An antibody Fv against a DUF3343 domain-containing protein

We start with an antibody Fv seated against a helix and the neighbouring strands of a DUF3343 domain-containing protein from a Clostridiaceae bacterium. Every structure and outcome here is computed, and nothing comes from a binding experiment.

The target: MKTYLITFSQTSQAIRGEGLLLDRGLSVKVIPLPSQIGAGCGICFRIQASELEEAGHCLREAGIEDIGIYEKTPKGYKEIER

The starting design: VH: QVQLQESGPGLVKPSETLSLTCTVSGGSISSSGYEWGWIRQPPGKGLEWIGSILGKSQTDYNPSLKSRVTISVDTSKNQFSLKMNSMTAADTAVYYCARLLRATVRLIILGGGGPFEYWGQGTLVTVSS VL: QSALTQPPSVSGAPGQRVAISCTGSSAYFGSGFIVHWYQQLPRTAPKLLIYGNNKRPSGVPDRFSGSQSGTSASLVITGLQPEDEADYFCQSYDDDIELIVFGTGTKVTVL

In silico complex, binder last:
């Protein structure tokens, strides 16, 4: 039901983040950053609601802290406070 | 080598629901580098993507079919399935299951858009009263 | 915007070169037009032939090659052989509407 996006400020962080989340067995869908979301690198991860907390924790533990989290809504995307 | 095989009824009545299953062998449906998809081909015509699934619940559907399609995974059976409601004669086609390469950050150019690496042999589904 | 146009048919004698075009909109990918190609022999499932514009999977002969420029992609078969007689489909992705799109298909006839 709920779809979340994790966004990155740099492509290098997305590359590292992808490896970390996949190593944890998380279901990461790599997609282009939607045009409605302004700044950031052009790549984001689509994550299931049930895995979002673990994904965020994993990235922050690895020092990948400059991330955005967005919830998909009928009208677009809403940034979620971390 | 991974092999895929469709199974399900070859004949469906109008307005009824199609249920197809794809059995994966020679590899795990849980592998993280792949997505699993359904494609159909009306007799003598081209290919139409129906939808794909990543993991257990991250689905993408053809917008023209989205309202009546559900794709799901059963990891214990190494299978994924297609359910399509409200079948009509226009839905008569060969239905294929296939494995897609997952897009990665380094290969974002795939963008959830295949390629479809391995295909099942296909199963003809006819919608007839 | 969602259509990928291919010629309906091309033909060539054994040993010759044939080319199949695939034309679409530049909006298919945010960073470019990326195409995959499939061969479908009569009464069989499609088989991946080229991916990412120009990459060959293991087992695909090097007489098959792909290229892309602008909003057009091309599949080239050199040294055409009788077993190459098949339908060929291109495939891309329209990220605006999140749609995987197949081309209209090209029948290759070997004379």
């Amino acid at each position: 039901m709920k779809t979340y996006l994790i966004t990155f400020s740099q492509t290098s962080q997305a590359i590292r983040g992808e490896g970390l989340l996949l190593d944890r067995g998380l279901s990461v869908k790599v997609i282009p950053l939607p045009s409605q979301i302004g700044a950031g690198c052009g790549i984001c991860f689509r994550i299931q609601a049930s895995e979002l907390e673990e994904a965020g924790h994993c990235l922050r533990e690895a020092g990948i802290e400059d991330i955005g989290i967005y919830e998909k809504t009928p009208k677009g995307y809403k940034e979620i406070e971390r | 080598q991974v092999q895929l095989q469709e199974s399900g009824p070859g004949l469906v009545k109008p307005s009824e629901t199609l249920s197809l299953t794809c059995t994966v062998s020679g590899g795990s449906i849980s592998s993280s580098g792949y997505e699993w998809g359904w494609i159909r081909q009306p007799p003598g015509k081209g290919l139409e993507w129906i939808g794909s699934i990543l993991g257990k619940s991250q689905t993408d559907y053809n917008p023209s079919l989205k309202s009546r399609v559900t794709i799901s995974v059963d990891t214990s059976k190494n299978q994924f399935s297609l359910k399509m409601n409200s079948m009509t004669a226009a839905d008569t086609a060969v239905y294929y299951c296939a494995r897609l390469l997952r897009a990665t950050v380094r290969l974002i150019i795939l963008g959830g858009g295949g390629p479809f690496e391995y295909w099942g042999q296909g199963t003809l589904v006819t919608v007839s009263s | 915007q969602s259509a990928l146009t291919q010629p309906p048919s091309v033909s060539g004698a054994p040993g010759q070169r044939v080319a199949i075009s695939c034309t679409g909109s530049s909006a298919y990918f945010g960073s470019g037009f990326i195409v995959h190609w499939y061969q479908q022999l009569p009464r069989t499932a499609p088989k991946l032939l080229i991916y990412g514009n120009n990459k060959r999977p293991s087992g695909v002969p090097d007489r098959f090659s792909g290229s892309q420029s602008g909003t057009s992609a091309s599949l080239v078969i050199t040294g055409l052989q009788p077993e190459d007689e098949a339908d060929y489909f291109c495939q891309s992705y329209d990220d605006d509407i999140e749609l995987i799109v197949f081309g209209t298909g090209t029948k290759v006839t070997v004379l």

Numbering runs sequentially along each chain. In CDR-H3, heavy Val105 nestles among the target's Ala14, Ile15, Glu18, Val30, Ile43 and Phe45, with heavy Ile108 alongside. Salt bridges join heavy Arg102 to target Glu18, heavy Glu35 to target Lys29, and heavy Asp60 to target Lys29 and Arg46. Each round edits the best design so far, the parent sequence.

Round one makes heavy L54P, and predicted binding is far weaker. Heavy Leu54, in CDR-H2, rests against target Lys29; with proline, the model finds no reliable pose. Proline may remove that support or distort the loop.

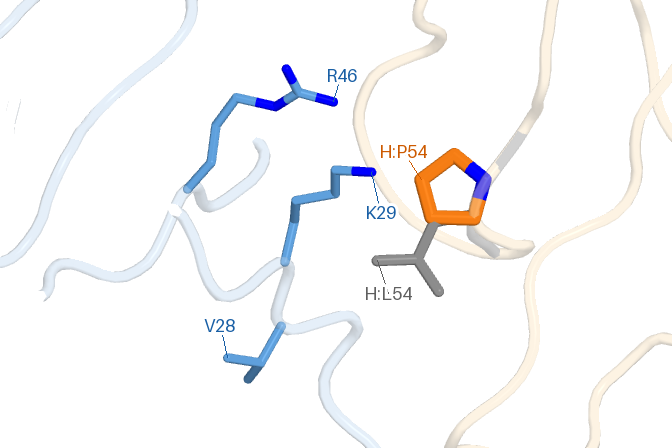
Heavy L54P, laid onto the parent's pose near target Val28, Lys29 and Arg46, with the old side chain gray, the new one orange and target residues blue. Dashes in these pictures mark polar contacts in a single prediction; the text follows the consensus of the predictions, so the two can differ.

Round two combines heavy L54I, G55T, T104S and G112D, and computed binding goes down sharply. Apart from heavy Leu54, these residues only graze the target. Replacing glycines can strain loops, but without a dependable pose we cannot single out a cause.

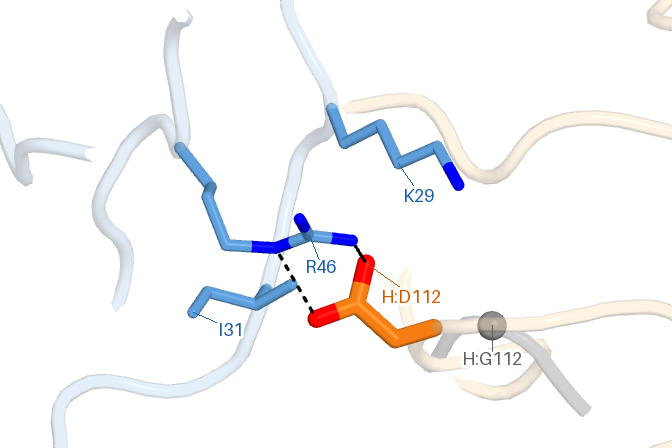
Heavy G112D with target Lys29, Ile31 and Arg46.

In round three, heavy V105Y is predicted to be advantageous. Tyrosine keeps the packing on target Ile15 and Ile43 and the backbone hydrogen bond to Glu18, but gives up valine's other contacts. Meanwhile, heavy Leu54 gains target Ser27 and Val28, and heavy Gln58 trades hydrogen bonds with target Arg46 for one to the Gln48 backbone. The benefit may lie in this resettling. This variant becomes the parent sequence.

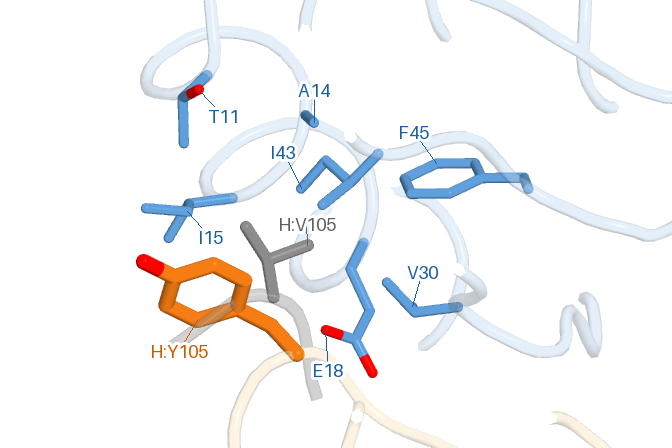
Heavy V105Y with target Ala14, Ile15, Glu18, Val30, Ile43 and Phe45.

With light D95N, in round four, the design is much less likely to bind, by the model. In CDR-L3, the aspartate forms a salt bridge with target Lys72 and a hydrogen bond to Tyr77. Asparagine instead lies against target Pro32 in a shifted pose. The shapes are so similar that the charge probably matters, although light Glu98 takes over the bridge to Lys72.

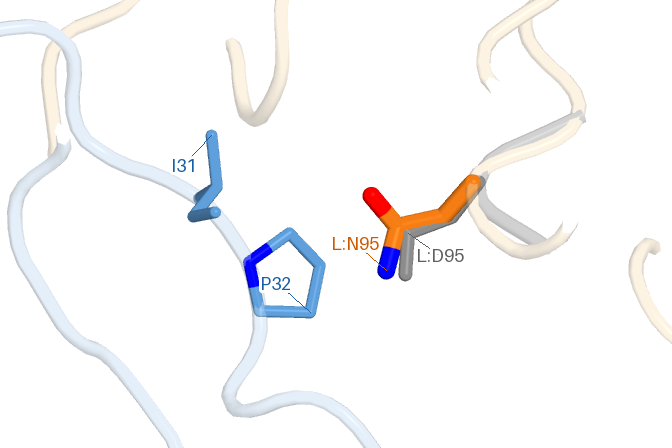
Light D95N near target Ile31 and Pro32, with the old binder laid onto the new pose.

Round five brings heavy L54T, Q58Y and Y105Q with light E98L, a set predicted to be severely damaging. No convincing pose remains. Two hydrophobic contact residues turn polar, heavy Gln58 loses its amide, and light Glu98 loses the charge that pairs with target Arg46. Any of these could contribute.

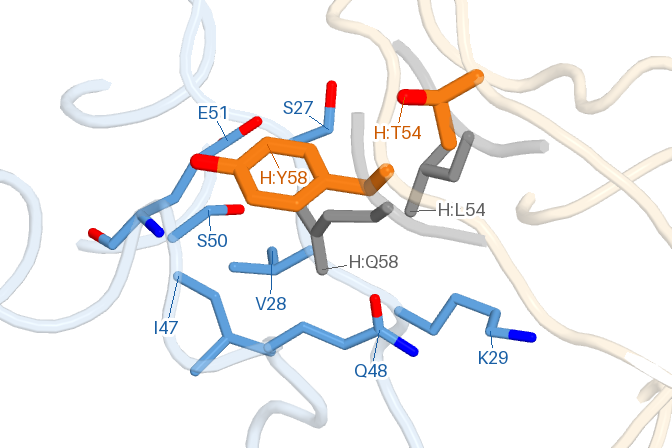
Heavy Q58Y and L54T, laid onto the parent's pose near target Ser27, Lys29, Gln48 and Glu51.

Round six tries heavy A103P, and predicted binding is weaker. Proline preserves this CDR-H3 position's backbone hydrogen bond with target Val30 and adds packing on Lys29. However, heavy Glu35 stops packing on that lysine, and CDR-H2 loses contacts with target Val28 and Gln48. The rigid ring may unsettle its neighbours.

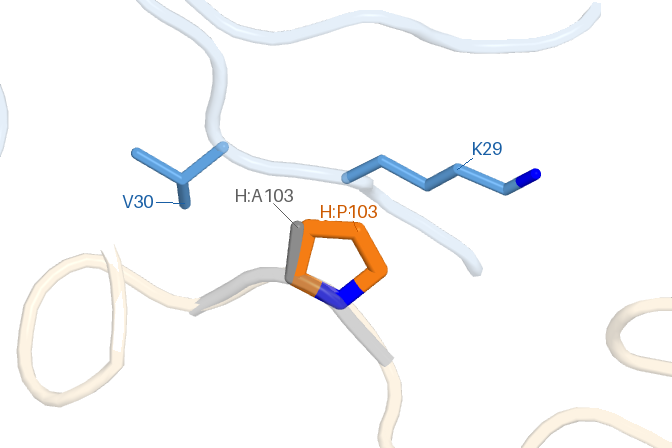
Heavy A103P with target Lys29 and Val30.

Computed binding goes down steeply in round seven, with heavy E35D and R102Q plus light Y28L and D96E. The model cannot place this variant with confidence. The heavy edits shorten the acid that reaches target Lys29 and neutralize the partner of target Glu18, while leucine cannot reproduce light Tyr28's hydrogen bond to target Gln36. Their separate costs are unknown.

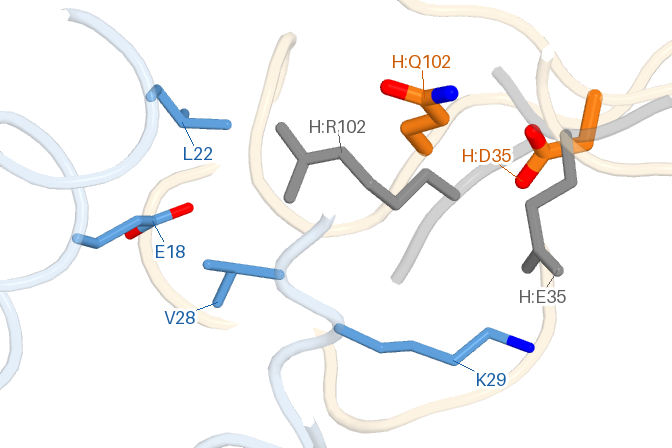
Heavy R102Q and E35D with target Glu18, Leu22, Val28 and Lys29.

Round eight, light S31R, leaves the design far less likely to bind, by the model. The small CDR-L1 serine sits against target Pro32, whereas arginine finds no lasting contact. The pose moves, and CDR-H2 loses contacts with target Val28, Gln48 and Glu51. A long, charged side chain seems a poor match beside this proline.

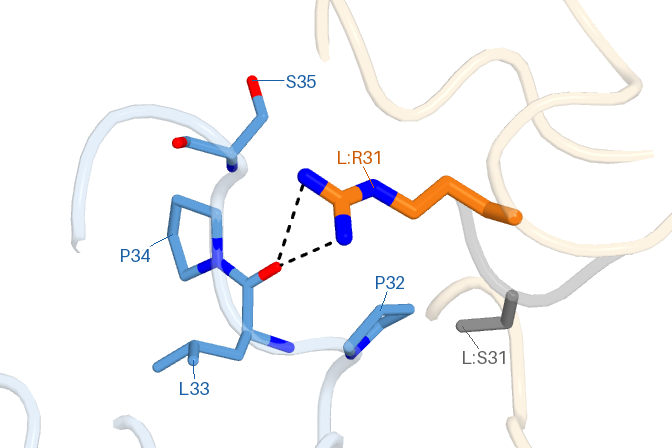
Light S31R near target Pro32, Leu33, Pro34 and Ser35, with the old binder laid onto the new pose.

Round nine joins heavy Q58H and T59Q to light Y93E and D96A, and predicted binding is much weaker. In the parent sequence, both heavy residues hydrogen bond to target Gln48, while the light residues only skim the target. Disturbing CDR-H2 is a plausible cause, but there is no trustworthy pose to check.

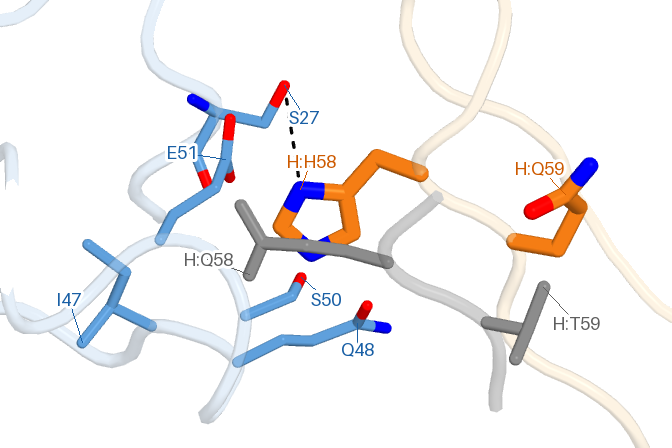
Heavy Q58H and T59Q with target Ser27, Gln48, Ser50 and Glu51.

In round ten, heavy S32N, T104V and G112L with light D96K are predicted to be strongly damaging. Heavy Gly112 has a backbone hydrogen bond to target Lys29, and light Asp96 lies near target Lys72. Crowding at the first site or repulsion at the second is conceivable, though the pose is too uncertain to say.

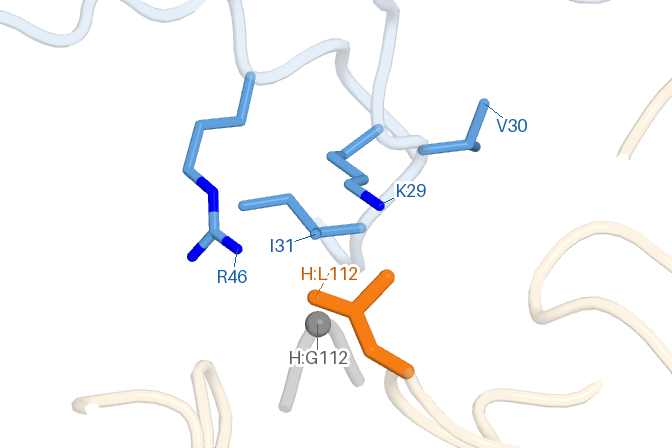
Heavy G112L with target Lys29, Val30, Ile31 and Arg46.

For round eleven we have heavy Q58M, I108L and G112E with light S31Y, and computed binding goes down. Heavy Met58 exchanges hydrogen bonds for broader packing, and heavy Glu112 forms salt bridges with target Lys29 and Arg46. Heavy Leu108 and light Tyr31 keep their predecessors' partners. Yet heavy Thr59 and Asp60 lose hydrogen bonds to target Gln48. The contacts do not clearly explain the decline.

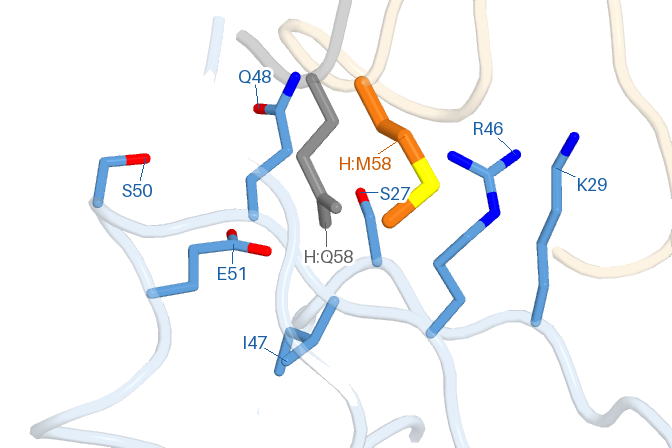
Heavy Q58M with target Ser27, Lys29, Arg46, Ile47 and Gln48.

Round twelve makes heavy R102N, and predicted binding is far weaker. Asparagine retains the hydrogen bond to the backbone of target Val28, but the salt bridge to Glu18 disappears and the pose shifts. Together with round seven, this suggests that a neutral amide cannot replace arginine's reach and charge.

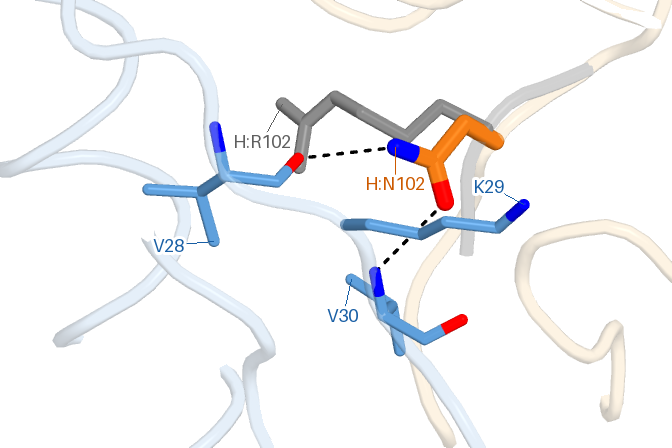
Heavy R102N near target Val28, Lys29 and Val30, with the old binder laid onto the new pose.

Heavy S57N and I108M with light S31Y and E98W, in round thirteen, are predicted to be very damaging. Heavy Met108 drops isoleucine's packing on target Val30, Ile31, Pro32 and Ile43. Light Trp98 touches target Arg46 but cannot form glutamate's salt bridge, and heavy Asn57 loses serine's hydrogen bond to target Ser50. These losses probably outweigh the extra contact between light Tyr31 and target Gly42.

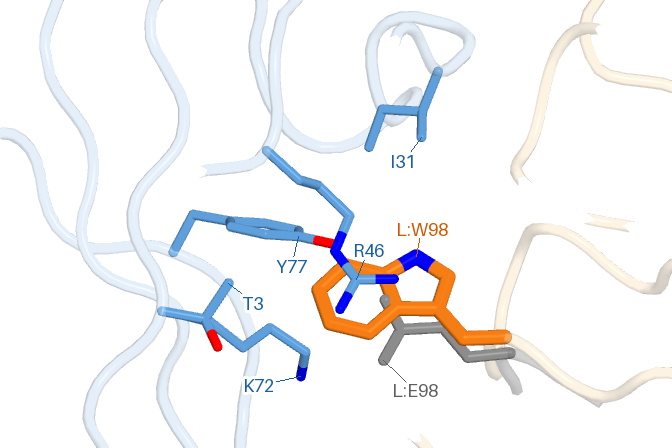
Light E98W near target Thr3, Arg46, Lys72 and Tyr77, with the old binder laid onto the new pose.

Round fourteen combines heavy Q58F and Y105V with light Y93Q and D96N, and predicted binding is stronger. In a shifted pose, heavy Phe58 spreads across target Thr3, Ser27, Lys29, Arg46, Ile47 and Gln48, where a ring can cover the nonpolar stems of polar side chains. Heavy Val105 recovers its original contacts, and heavy Ile109 gains target Ile43. The light residues contact little. No edit can take sole credit, and all four enter the parent sequence.

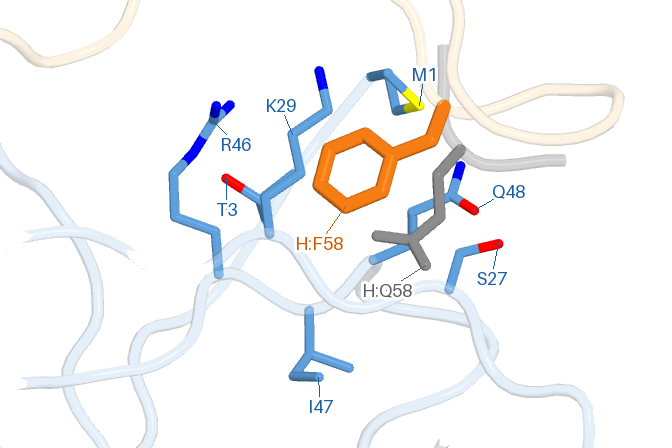
Heavy Q58F with target Thr3, Ser27, Lys29, Arg46, Ile47 and Gln48.

With heavy A103I, in round fifteen, the design is more likely to bind, by the model. Like the alanine before it, isoleucine only brushes target Val30. Elsewhere, light Ile97 gains packing on target Pro32 and light Glu98 a salt bridge to Arg46. The effect is probably indirect, perhaps through the shape of CDR-H3. The edit is carried forward.

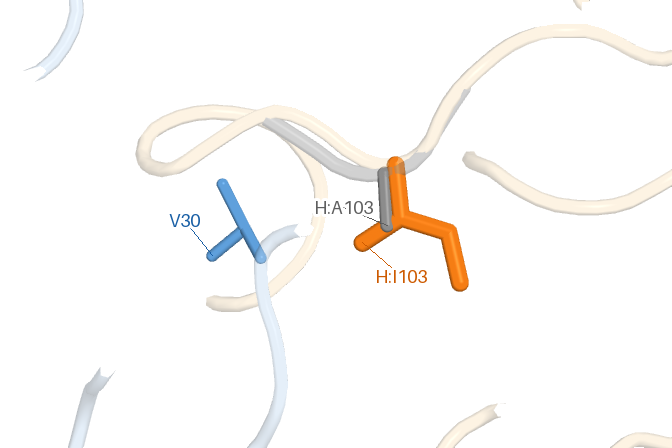
Heavy A103I with target Val30.

Round sixteen takes heavy F58W, I108V and I109F with light I97V, and computed binding goes down sharply. Heavy Trp58 adds target Val28, but heavy Ser57 loses its hydrogen bonds to Gln48. Both new valines let go of target Pro32, heavy Val108 also leaves Val30 and Ile31, and heavy Phe109 swaps target Ile43 for Thr11. Thinner hydrophobic packing is a likely contributor.

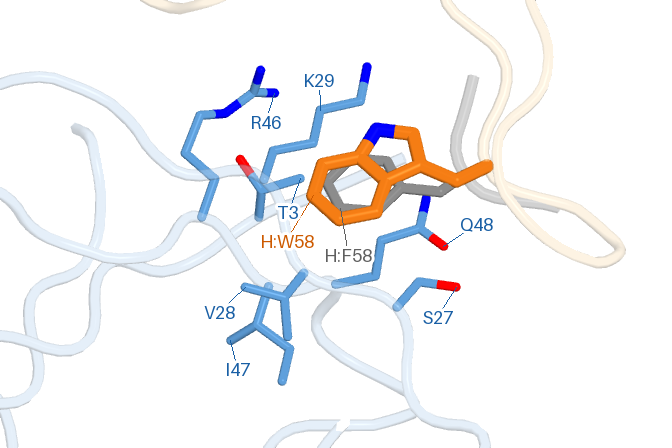
Heavy F58W with target Ser27, Val28, Lys29, Arg46 and Gln48.

The best design overall comes from round fifteen. It differs from the start by heavy Q58F and A103I and light Y93Q and D96N. Its predicted binding is far stronger, and its interface is modelled with confidence.

The final design: VH: QVQLQESGPGLVKPSETLSLTCTVSGGSISSSGYEWGWIRQPPGKGLEWIGSILGKSFTDYNPSLKSRVTISVDTSKNQFSLKMNSMTAADTAVYYCARLLRITVRLIILGGGGPFEYWGQGTLVTVSS VL: QSALTQPPSVSGAPGQRVAISCTGSSAYFGSGFIVHWYQQLPRTAPKLLIYGNNKRPSGVPDRFSGSQSGTSASLVITGLQPEDEADYFCQSQDDNIELIVFGTGTKVTVL

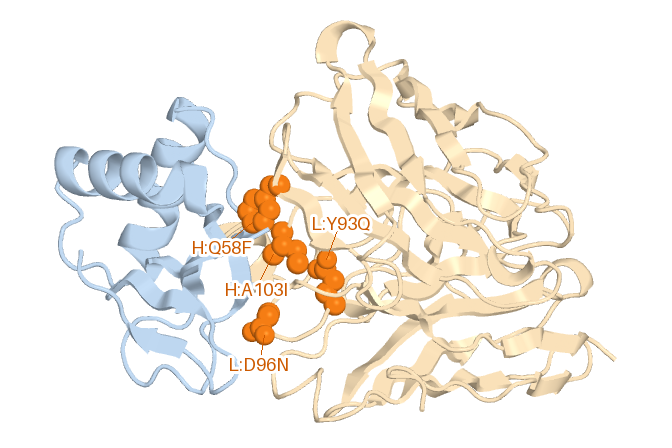
The final complex, with the target pale blue, the binder pale orange and side chains that differ from the start as orange spheres.

So what does this target want? The predictions favor branched hydrophobic side chains over its Ile15, Val30, Ile31, Pro32 and Ile43 surface: valine at heavy 105, though tyrosine also serves, and isoleucine at heavy 108, heavy 109 and light 97. They favor isoleucine at heavy 103 and leucine at heavy 54. The best design also lays heavy Phe58 across the target's Lys29 and Arg46, although that edit is never tested alone.

Around this packing, the predictions favor complementary charges: heavy Arg102 for target Glu18, heavy Glu35 and Asp60 for Lys29, and light Glu98 for Arg46 and Lys72. They disfavor proline at heavy 54 or 103, arginine at light 31, and asparagine in place of heavy Arg102 or light Asp95. Evidence from combined edits also cautions against shortening the interface isoleucines.